# An antibody interface on a bacteriophage coil-containing protein

The surface covered by the binder joined a helix near the target's N-terminus to strands and loops from later in the chain, mixing hydrophobic side chains with charged ones. The target was a coil-containing protein, or possibly one domain of it, from an unclassified member of the Caudoviricetes, and the binder was an antibody Fv.

Target sequence: MKDYLAMMLDGASMIMTGNGKYHILYKGVKHELDVFDASRIRKHPSIKKSRSNVWVQRKPRFRSGAQRYF

Starting design: VH: EVQLVESGGDLVKPGGSLKLSCAASGFTFSNYGMSWVRQTPDKRLEWVATISDDGSKTYYPDTVKGRFTISRDNAKNTLYLQMSSLKSEDTAMYYCTRYMGQGNIGLGALFYWGQGTSVTVSS VL: NIMMTQSPSSLAVSAGEKVTMNCKSSQSLYDSEQKENLLAWYQQKPGQSPKLLIYWASRRISGVPDRFTGSGSGTDFTLTISSVQTEDLAVYYCHQDYNGGATTFGGGTKLEIK

Computed backbone of the complex, before any changes:
């Protein structure tokens, strides 16, 4: 996977348009993803579905004790 | 363009106090955890303090706990480090850093680093 | 507290040679929720701030050349430069943030080009 995941972690969203294509808008540039890249983003544990056609970073939490959880 | 600009480094005497600032721009500051990391003269990198995105949680190593206070003003996009009871071993370049990933505290990496501000503690 | 041990502390190679440097953690850095090893590599060129090269053990940040490869898992990690360039002169640091509040860095590996 290219650096699309880093874009998502840096605050971008992935959006599916009405024709089933996936895009990320990052720092003013529109990136179209192929189906493999989009699938890898959707399935990554750090990513969640925000709306029916929008995926965003899942915010982390502290782990048990002094550790990080979402 | 993400920018982190530190300021406030100075020459101070042992026992003295100093407040560092870090001005952030180019991202939504309130969505990210932040840290201060220092680089000592021997080039070692040492974590100094971490603060959550909303400022509700802070973390310090034992070496600075009780002497340093990290804080943030999300309305001003500014991170702070209040240092007191300074010792010669606190001499370092102090970097403002932003975690990778949004949330309380990031996902295991420091994505952006400022240019640093120099603190010297000497008699 | 998770200790990070880097080796070697320094090395010198000719341009075009392969370089390997190692980082060991005192406990596993694998995060089962993220399914990632929470280890990063930073490059610091002379007179510059550290720059993130690799996150989650093996993922290159955009703009990092393909000659840089991060690998390993658990407690043993490697940064490899397949064909060293003169601009790769730097100190390289590994870093863990497994617990999200108490992070530690390795002592660094200084790379010199003959």
């Amino acid at each position: 996977m290219k650096d699309y995941l880093a874009m998502m972690l840096d605050g971008a969203s992935m959006i599916m348009t009405g024709n089933g294509k996936y895009h990320i808008l990052y720092k003013g540039v529109k990136h179209e993803l192929d189906v493999f890249d989009a699938s890898r983003i959707r399935k990554h544990p750090s990513i969640k579905k925000s709306r029916s056609n929008v995926w965003v970073q899942r915010k982390p939490r502290f782990r048990s004790g002094a550790q990080r959880y979402f | 363009e993400v920018q982190l600009v530190e300021s406030g480094g100075d020459l101070v005497k042992p026992g003295g106090s100093l407040k560092l600032s870090c001005a952030a721009s180019g991202f939504t500051f309130s969505n990210y955890g932040m840290s201060w990391v220092r680089q000592t003269p021997d080039k070692r990198l040492e974590w100094v303090a971490t603060i959550s995105d909303d400022g509700s949680k802070t973390y310090y190593p034992d070496t600075v706990k009780g002497r340093f206070t990290i804080s943030r003003d999300n309305a001003k996009n500014t991170l702070y480090l209040q240092m007191s009871s300074l010792k010669s071993e606190d001499t370092a370049m102090y970097y403002c850093t932003r975690y990778m990933g949004q949330g309380n505290i990031g996902l295991g990496a420091l994505f952006y680093w400022g240019q640093g501000t120099s603190v010297t503690v000497s008699s | 507290n998770i200790m990070m041990t880097q080796s070697p502390s320094s090395l010198a190679v000719s341009a075009g040679e392969k370089v390997t440097m190692n980082c060991k953690s005192s406990q596993s850095l694998y995060d089962s929720e993220q399914k990632e090893n929470l280890l990063a590599w930073y490059q610091q060129k002379p007179g510059q701030s550290p720059k993130l090269l690799i996150y989650w053990a093996s993922r290159r940040i955009s703009g990092v050349p393909d000659r840089f490869t991060g690998s390993g898992s658990g407690t043993d990690f490697t940064l490899t430069i397949s064909s060293v360039q003169t601009e790769d002169l730097a100190v390289y640091y590994c870093h863990q943030d497994y617990n999200g509040g108490a992070t530690t860095f390795g002592g660094g590996t200084k790379l010199e080009i003959k």

All structures and changes in binding described here were computed, and none was measured. Residues were numbered sequentially along each chain, without an antibody numbering scheme. A script chose the swaps, and each variant was built on and compared with the best design so far, called the current lead.

## The heavy-chain CDR-H3 loop

The first swap was heavy-chain I105F, in CDR-H3. The starting design could not be placed reliably on the target, so the isoleucine had no assignable contacts. The variant outperformed it in silico and became the current lead. A complex could now be modelled, in which F105 only grazed target R63. So faint a contact did not explain the gain, although the aromatic ring may have helped the loop settle against the target.

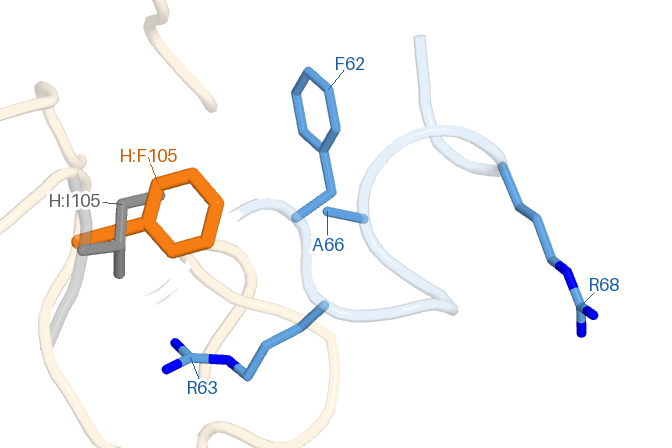
Heavy-chain I105F near target F62, R63, A66 and R68, with the old side chain in gray, the new one in orange and the target's residues in blue. Throughout, dashed lines are the polar contacts of just the one model drawn; the text goes by what most predictions agree on, which may be fewer bonds.

Next came heavy-chain G106D, at a glycine whose backbone was hydrogen-bonded to target R63. This variant underperformed the lead in silico by a wide margin, and no dependable complex was predicted. An aspartate near an arginine might seem attractive, but the loop probably needed glycine's small size or its freedom to adopt unusual backbone angles.

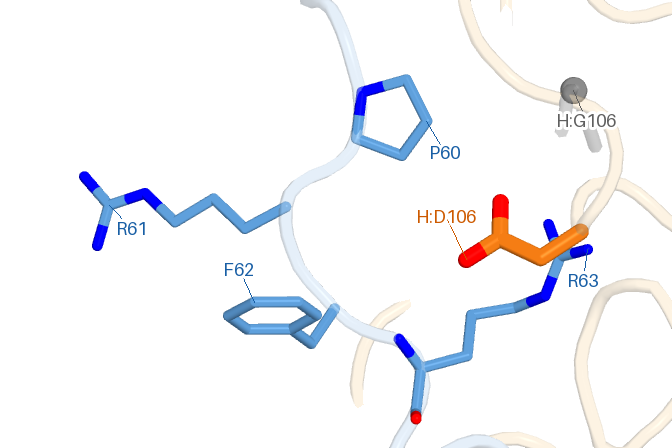
Heavy-chain G106D overlaid on the lead's complex, with target P60, R61, F62 and R63.

Heavy-chain Y112V replaced a tyrosine that lay against target D10 and formed hydrogen bonds with D10 and K27. It underperformed badly in silico, leaving the binder's placement uncertain. Valine is short and has no hydroxyl, so it presumably could neither reach these charged residues nor bond with them.

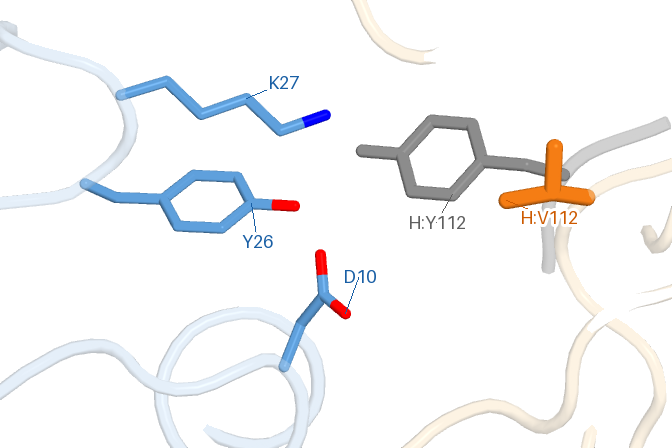
Heavy-chain Y112V beside target D10, Y26 and K27.

## The light-chain loops and the neighbouring CDR-H3

In CDR-L1, light-chain Q34L changed a glutamine that made only glancing contact with target H44, P45 and S46. The variant outperformed the current lead in silico and replaced it. The leucine rested against target S46 and F70, suggesting that a nonpolar side chain suited the space beside the phenylalanine better than an amide did.

The interface also shifted elsewhere. Heavy-chain N104 met target F62, the backbones of heavy-chain G106 and light-chain D97 gained hydrogen bonds to target R68, and D97 lost its salt bridge with target R63. This rearrangement may have contributed to the gain.

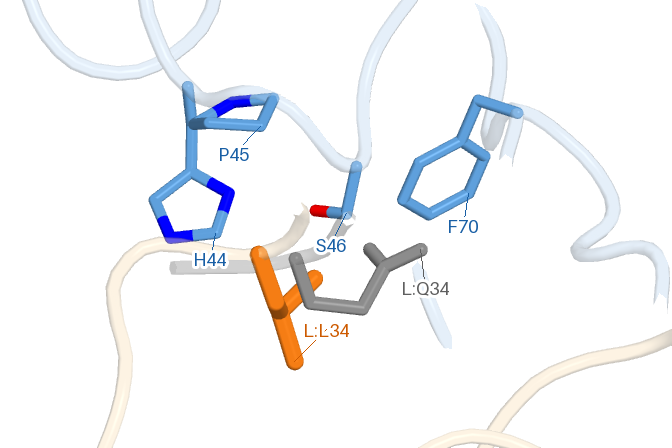
Light-chain Q34L with target H44, P45, S46 and F70.

Light-chain D97E lengthened a CDR-L3 residue that now held target R68 through both a salt bridge and a backbone hydrogen bond. In silico it performed about as well as the lead, which kept its aspartate. Glutamate preserved both interactions, and a backbone hydrogen bond appeared between light-chain G100 and target A66. The long, flexible arginine could apparently accommodate either acid.

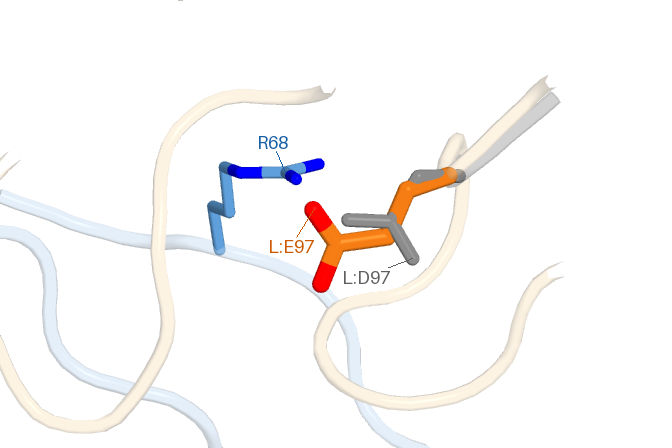
Light-chain D97E and target R68.

The swap light-chain S62D affected a CDR-L2 serine lying against target D3. The resulting variant underperformed severely in silico and had no well-defined binding position. The likeliest cause was repulsion between the new carboxylate and that of D3.

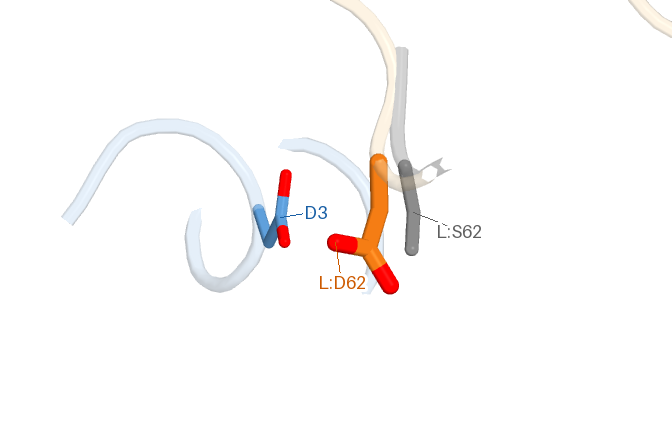
Light-chain S62D overlaid on the lead's complex, with target D3.

Back in CDR-H3, heavy-chain Q102E altered a glutamine that contacted target K59 and was hydrogen-bonded through its backbone to target Q57. It underperformed the lead greatly in silico. No reliable complex emerged, even though an acid might have been expected to pair with the lysine. The contacts did not explain this, though partly burying a new charge could have been costly.

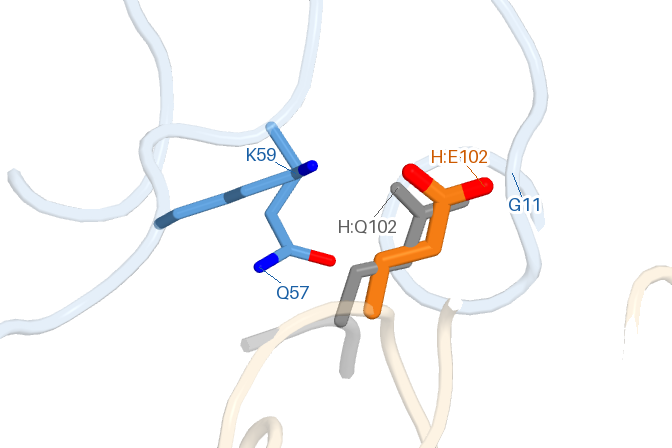
Heavy-chain Q102E overlaid on the lead's complex, with target G11, Q57 and K59.

Light-chain E33A shortened a CDR-L1 glutamate that leaned on target Y69. In silico, this variant underperformed by a large margin, and its position on the target could not be established. Alanine removed both the charge and most of the side chain, so this swap alone could not show which had mattered.

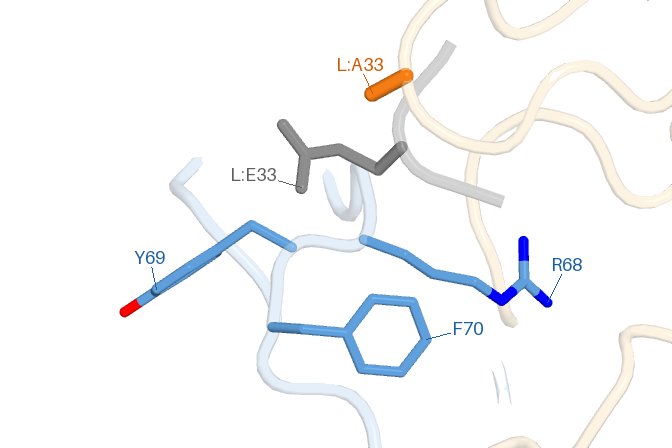
Light-chain E33A overlaid on the lead's complex, with target R68, Y69 and F70.

The same glutamate beside Y69 was then exchanged for a large aromatic residue in light-chain E33W. The variant roughly matched the current lead in silico and was not carried forward. Tryptophan contacted both Y69 and F70 of the target, while light-chain S62 gained a hydrogen bond to the backbone of target D3. Together, the two swaps suggested that position 33 needed enough bulk to reach Y69, and that its negative charge was dispensable.

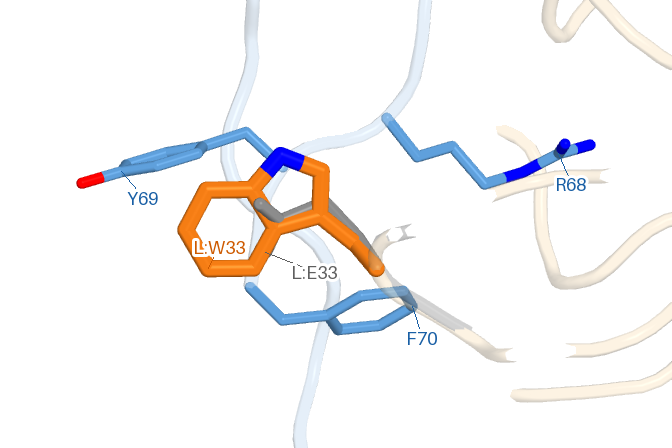
Light-chain E33W with target R68, Y69 and F70.

## The target's N-terminal helix

Light-chain W56Q replaced the CDR-L2 tryptophan that covered target L5 and L9 on the helix and also touched H44. The variant underperformed heavily in silico, with no trustworthy complex. A smaller, polar glutamine was probably a poor substitute for the broad indole ring that had shielded the leucines from water.

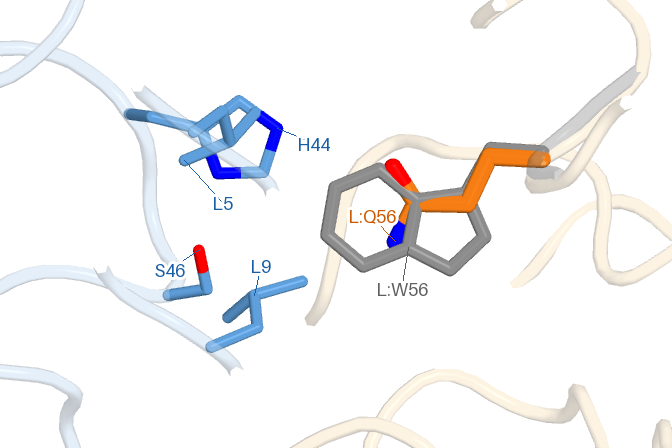
Light-chain W56Q overlaid on the lead's complex, with target L5, L9, H44 and S46.

At the end of the helix, heavy-chain Y32W enlarged a CDR-H1 tyrosine that merely brushed target L9, D10 and G11. This variant outperformed the lead in silico and was carried forward. The tryptophan sat against D10 and G11, where the glycine's lack of a side chain plausibly left room for a wide, flat ring. Light-chain Y55 also gained contact with target L9, and the backbone bond between light-chain G100 and target A66 appeared again. That bond had brought no clear benefit in the D97E variant, so closer packing around the helix seemed the better explanation.

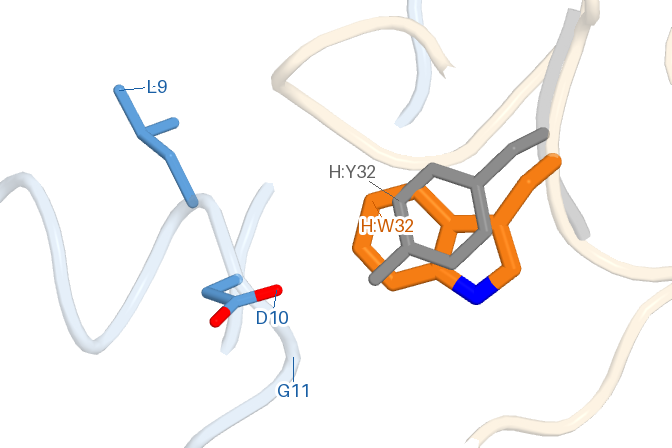
Heavy-chain Y32W against target L9, D10 and G11.

Light-chain Y55S changed a framework tyrosine that lay along target D3, A6 and L9, with hydrogen bonds to D3 and the backbone of A6. In silico it underperformed the new lead by far, and the binder could no longer be positioned with confidence. Serine retained a hydroxyl but presumably lacked the reach to make those bonds, as well as the ring that had covered the helix.

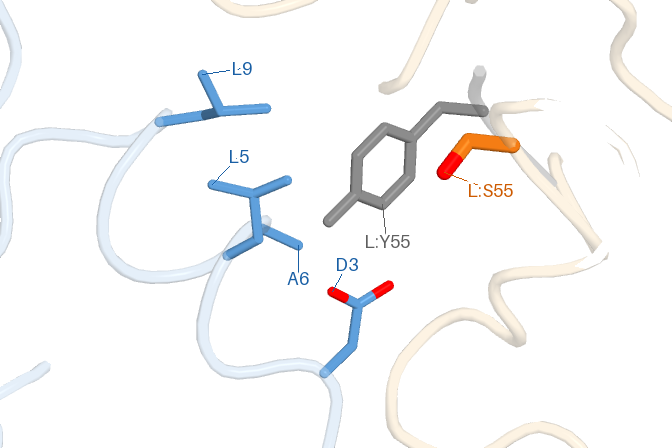
Light-chain Y55S beside target D3, L5, A6 and L9.

## The target's C-terminal segment and H44 loop

Heavy-chain N104L made a CDR-H3 residue nonpolar where it touched target F62. The variant underperformed the current lead substantially in silico. Leucine still touched F62 and no contact was lost, so the contacts offered no explanation. The asparagine may have supported the loop's shape, since it tolerates backbone angles that leucine disfavours.

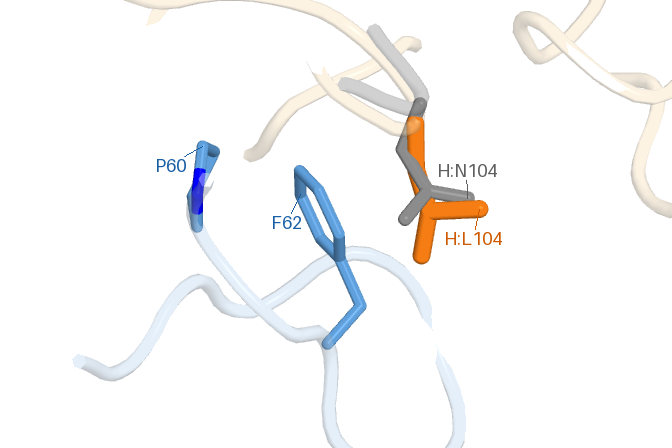
Heavy-chain N104L with target P60 and F62.

Heavy-chain G106D was then tested in the current lead, where the glycine's backbone bonded to target R68 instead of R63. Once more it underperformed drastically in silico and yielded no reliable complex. The change of partner had apparently not made the position any more tolerant of aspartate.

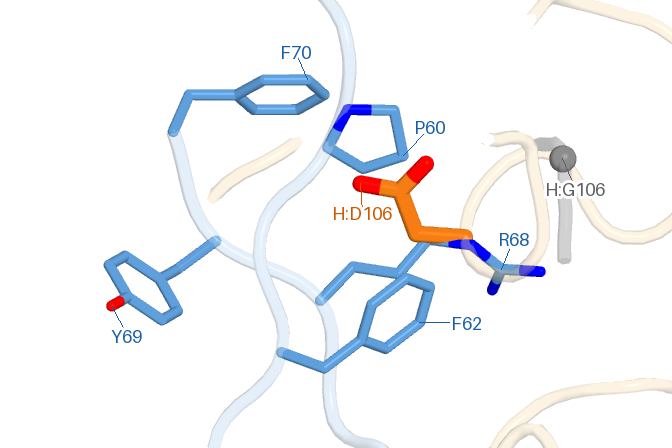
Heavy-chain G106D overlaid on the lead's complex, with target P60, F62, R68, Y69 and F70.

Heavy-chain G106H placed a histidine at the same R68-bonded position, and it too underperformed by a wide margin in silico. Histidine kept the backbone bond and touched target A66, but its surroundings suffered. Heavy-chain L107 lost contact with target P60, while R68 lost its salt bridge with light-chain D97 and its hydrogen bond to the backbone of light-chain Y98. Since an acid and a largely neutral ring both fared poorly, the problem was probably the presence of a side chain, whatever its charge.

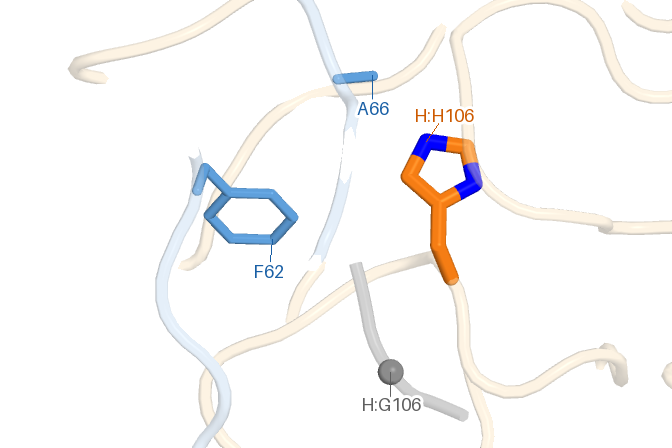
Heavy-chain G106H, with the earlier binder overlaid on the variant's complex, near target F62 and A66.

In CDR-L3, light-chain G100W replaced the glycine that shared a backbone-to-backbone hydrogen bond with target A66. The variant strongly underperformed in silico. Tryptophan lay against A66 and heavy-chain K57 gained contact with target F62, but the hydrogen bond was gone. The bulky ring probably prevented the close approach of the two backbones.

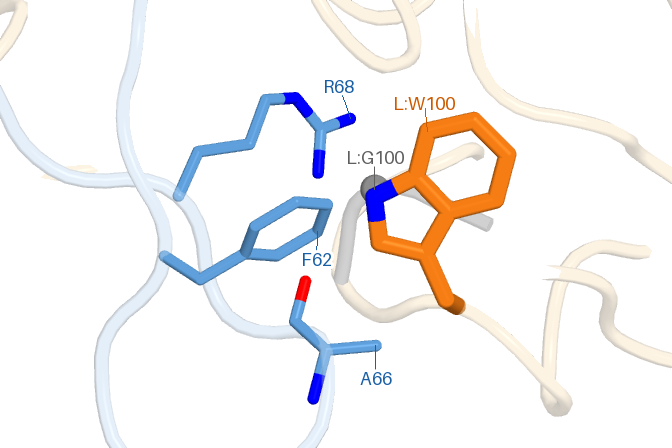
Light-chain G100W, with the earlier binder overlaid on the variant's complex, near target F62, A66 and R68.

Heavy-chain G108L added a side chain to a CDR-H3 glycine that only skimmed target R68. This variant underperformed markedly in silico. The leucine made slight contact with target L9, and heavy-chain K57 and M100 gained contacts with target F62 and A6, respectively. However, heavy-chain G106 lost its bond to R68, and heavy-chain L107 came away from target Q57 and P60. The added bulk seemed to have displaced the loop, so even a residue with little direct contact could matter through its neighbours.

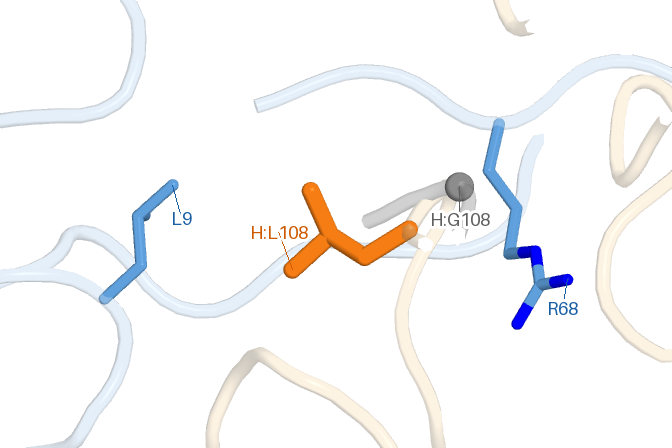
Heavy-chain G108L with target L9 and R68.

Light-chain E36Y exchanged a CDR-L1 glutamate that both touched target H44 and was hydrogen-bonded to it. In silico, the variant fell far short of the lead. Tyrosine stayed against H44 but made no hydrogen bond. Light-chain R59 gained a salt bridge with target D3, whereas light-chain L34 lost contact with target S46 and light-chain Y55 lost its bond to the A6 backbone. The carboxylate was probably the better partner for histidine, and the larger ring may have shifted the light chain.

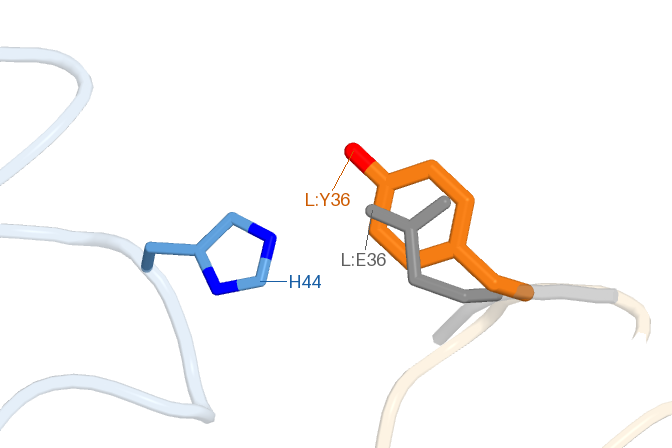
Light-chain E36Y and target H44.

## The interface as a whole

The best design combined heavy-chain Y32W+I105F with light-chain Q34L. It far outperformed the starting design in silico, and its interface was predicted with confidence. In this complex, heavy-chain F105 lay against target F62 and bonded to target R68 through its backbone.

Final design: VH: EVQLVESGGDLVKPGGSLKLSCAASGFTFSNWGMSWVRQTPDKRLEWVATISDDGSKTYYPDTVKGRFTISRDNAKNTLYLQMSSLKSEDTAMYYCTRYMGQGNFGLGALFYWGQGTSVTVSS VL: NIMMTQSPSSLAVSAGEKVTMNCKSSQSLYDSELKENLLAWYQQKPGQSPKLLIYWASRRISGVPDRFTGSGSGTDFTLTISSVQTEDLAVYYCHQDYNGGATTFGGGTKLEIK

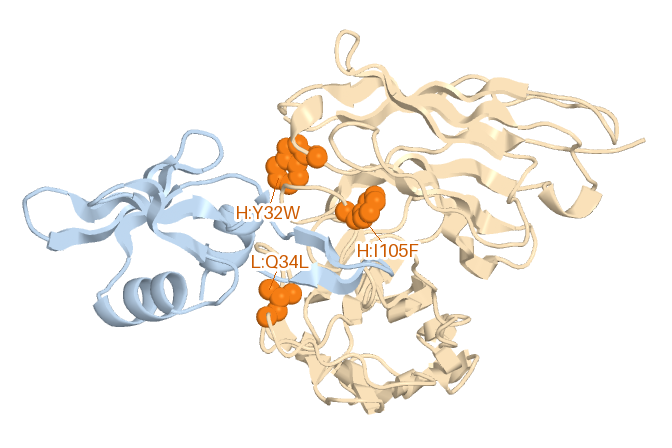
The final complex, with the target in pale blue, the binder in pale orange and the side chains that differ from the start as orange spheres.

Along the target's helix, the predictions favoured large aromatic side chains: light-chain Y55 and W56 over the face formed by L5, A6 and L9, heavy-chain W32 against D10 and G11, and heavy-chain Y112 bonding to D10 and K27. Heavy-chain R98 also formed a modelled salt bridge with D10, although no swap tested it.

Over the rest of the site, they favoured phenylalanine at heavy-chain 105 by target F62, leucine at light-chain 34 by F70, and a long or bulky residue at light-chain 33 by Y69. Target H44 was better served by glutamate than tyrosine at light-chain 36, while R68 accepted either acid at light-chain 97.

The predictions argued against shrinking the aromatic residues on the helix, placing an acid at light-chain 62 beside target D3, and replacing heavy-chain Q102 with glutamate or N104 with leucine. They also favoured keeping glycine at heavy-chain 106 and 108 and light-chain 100, where added side chains appeared to disturb the close fit of the loops against target A66 and R68.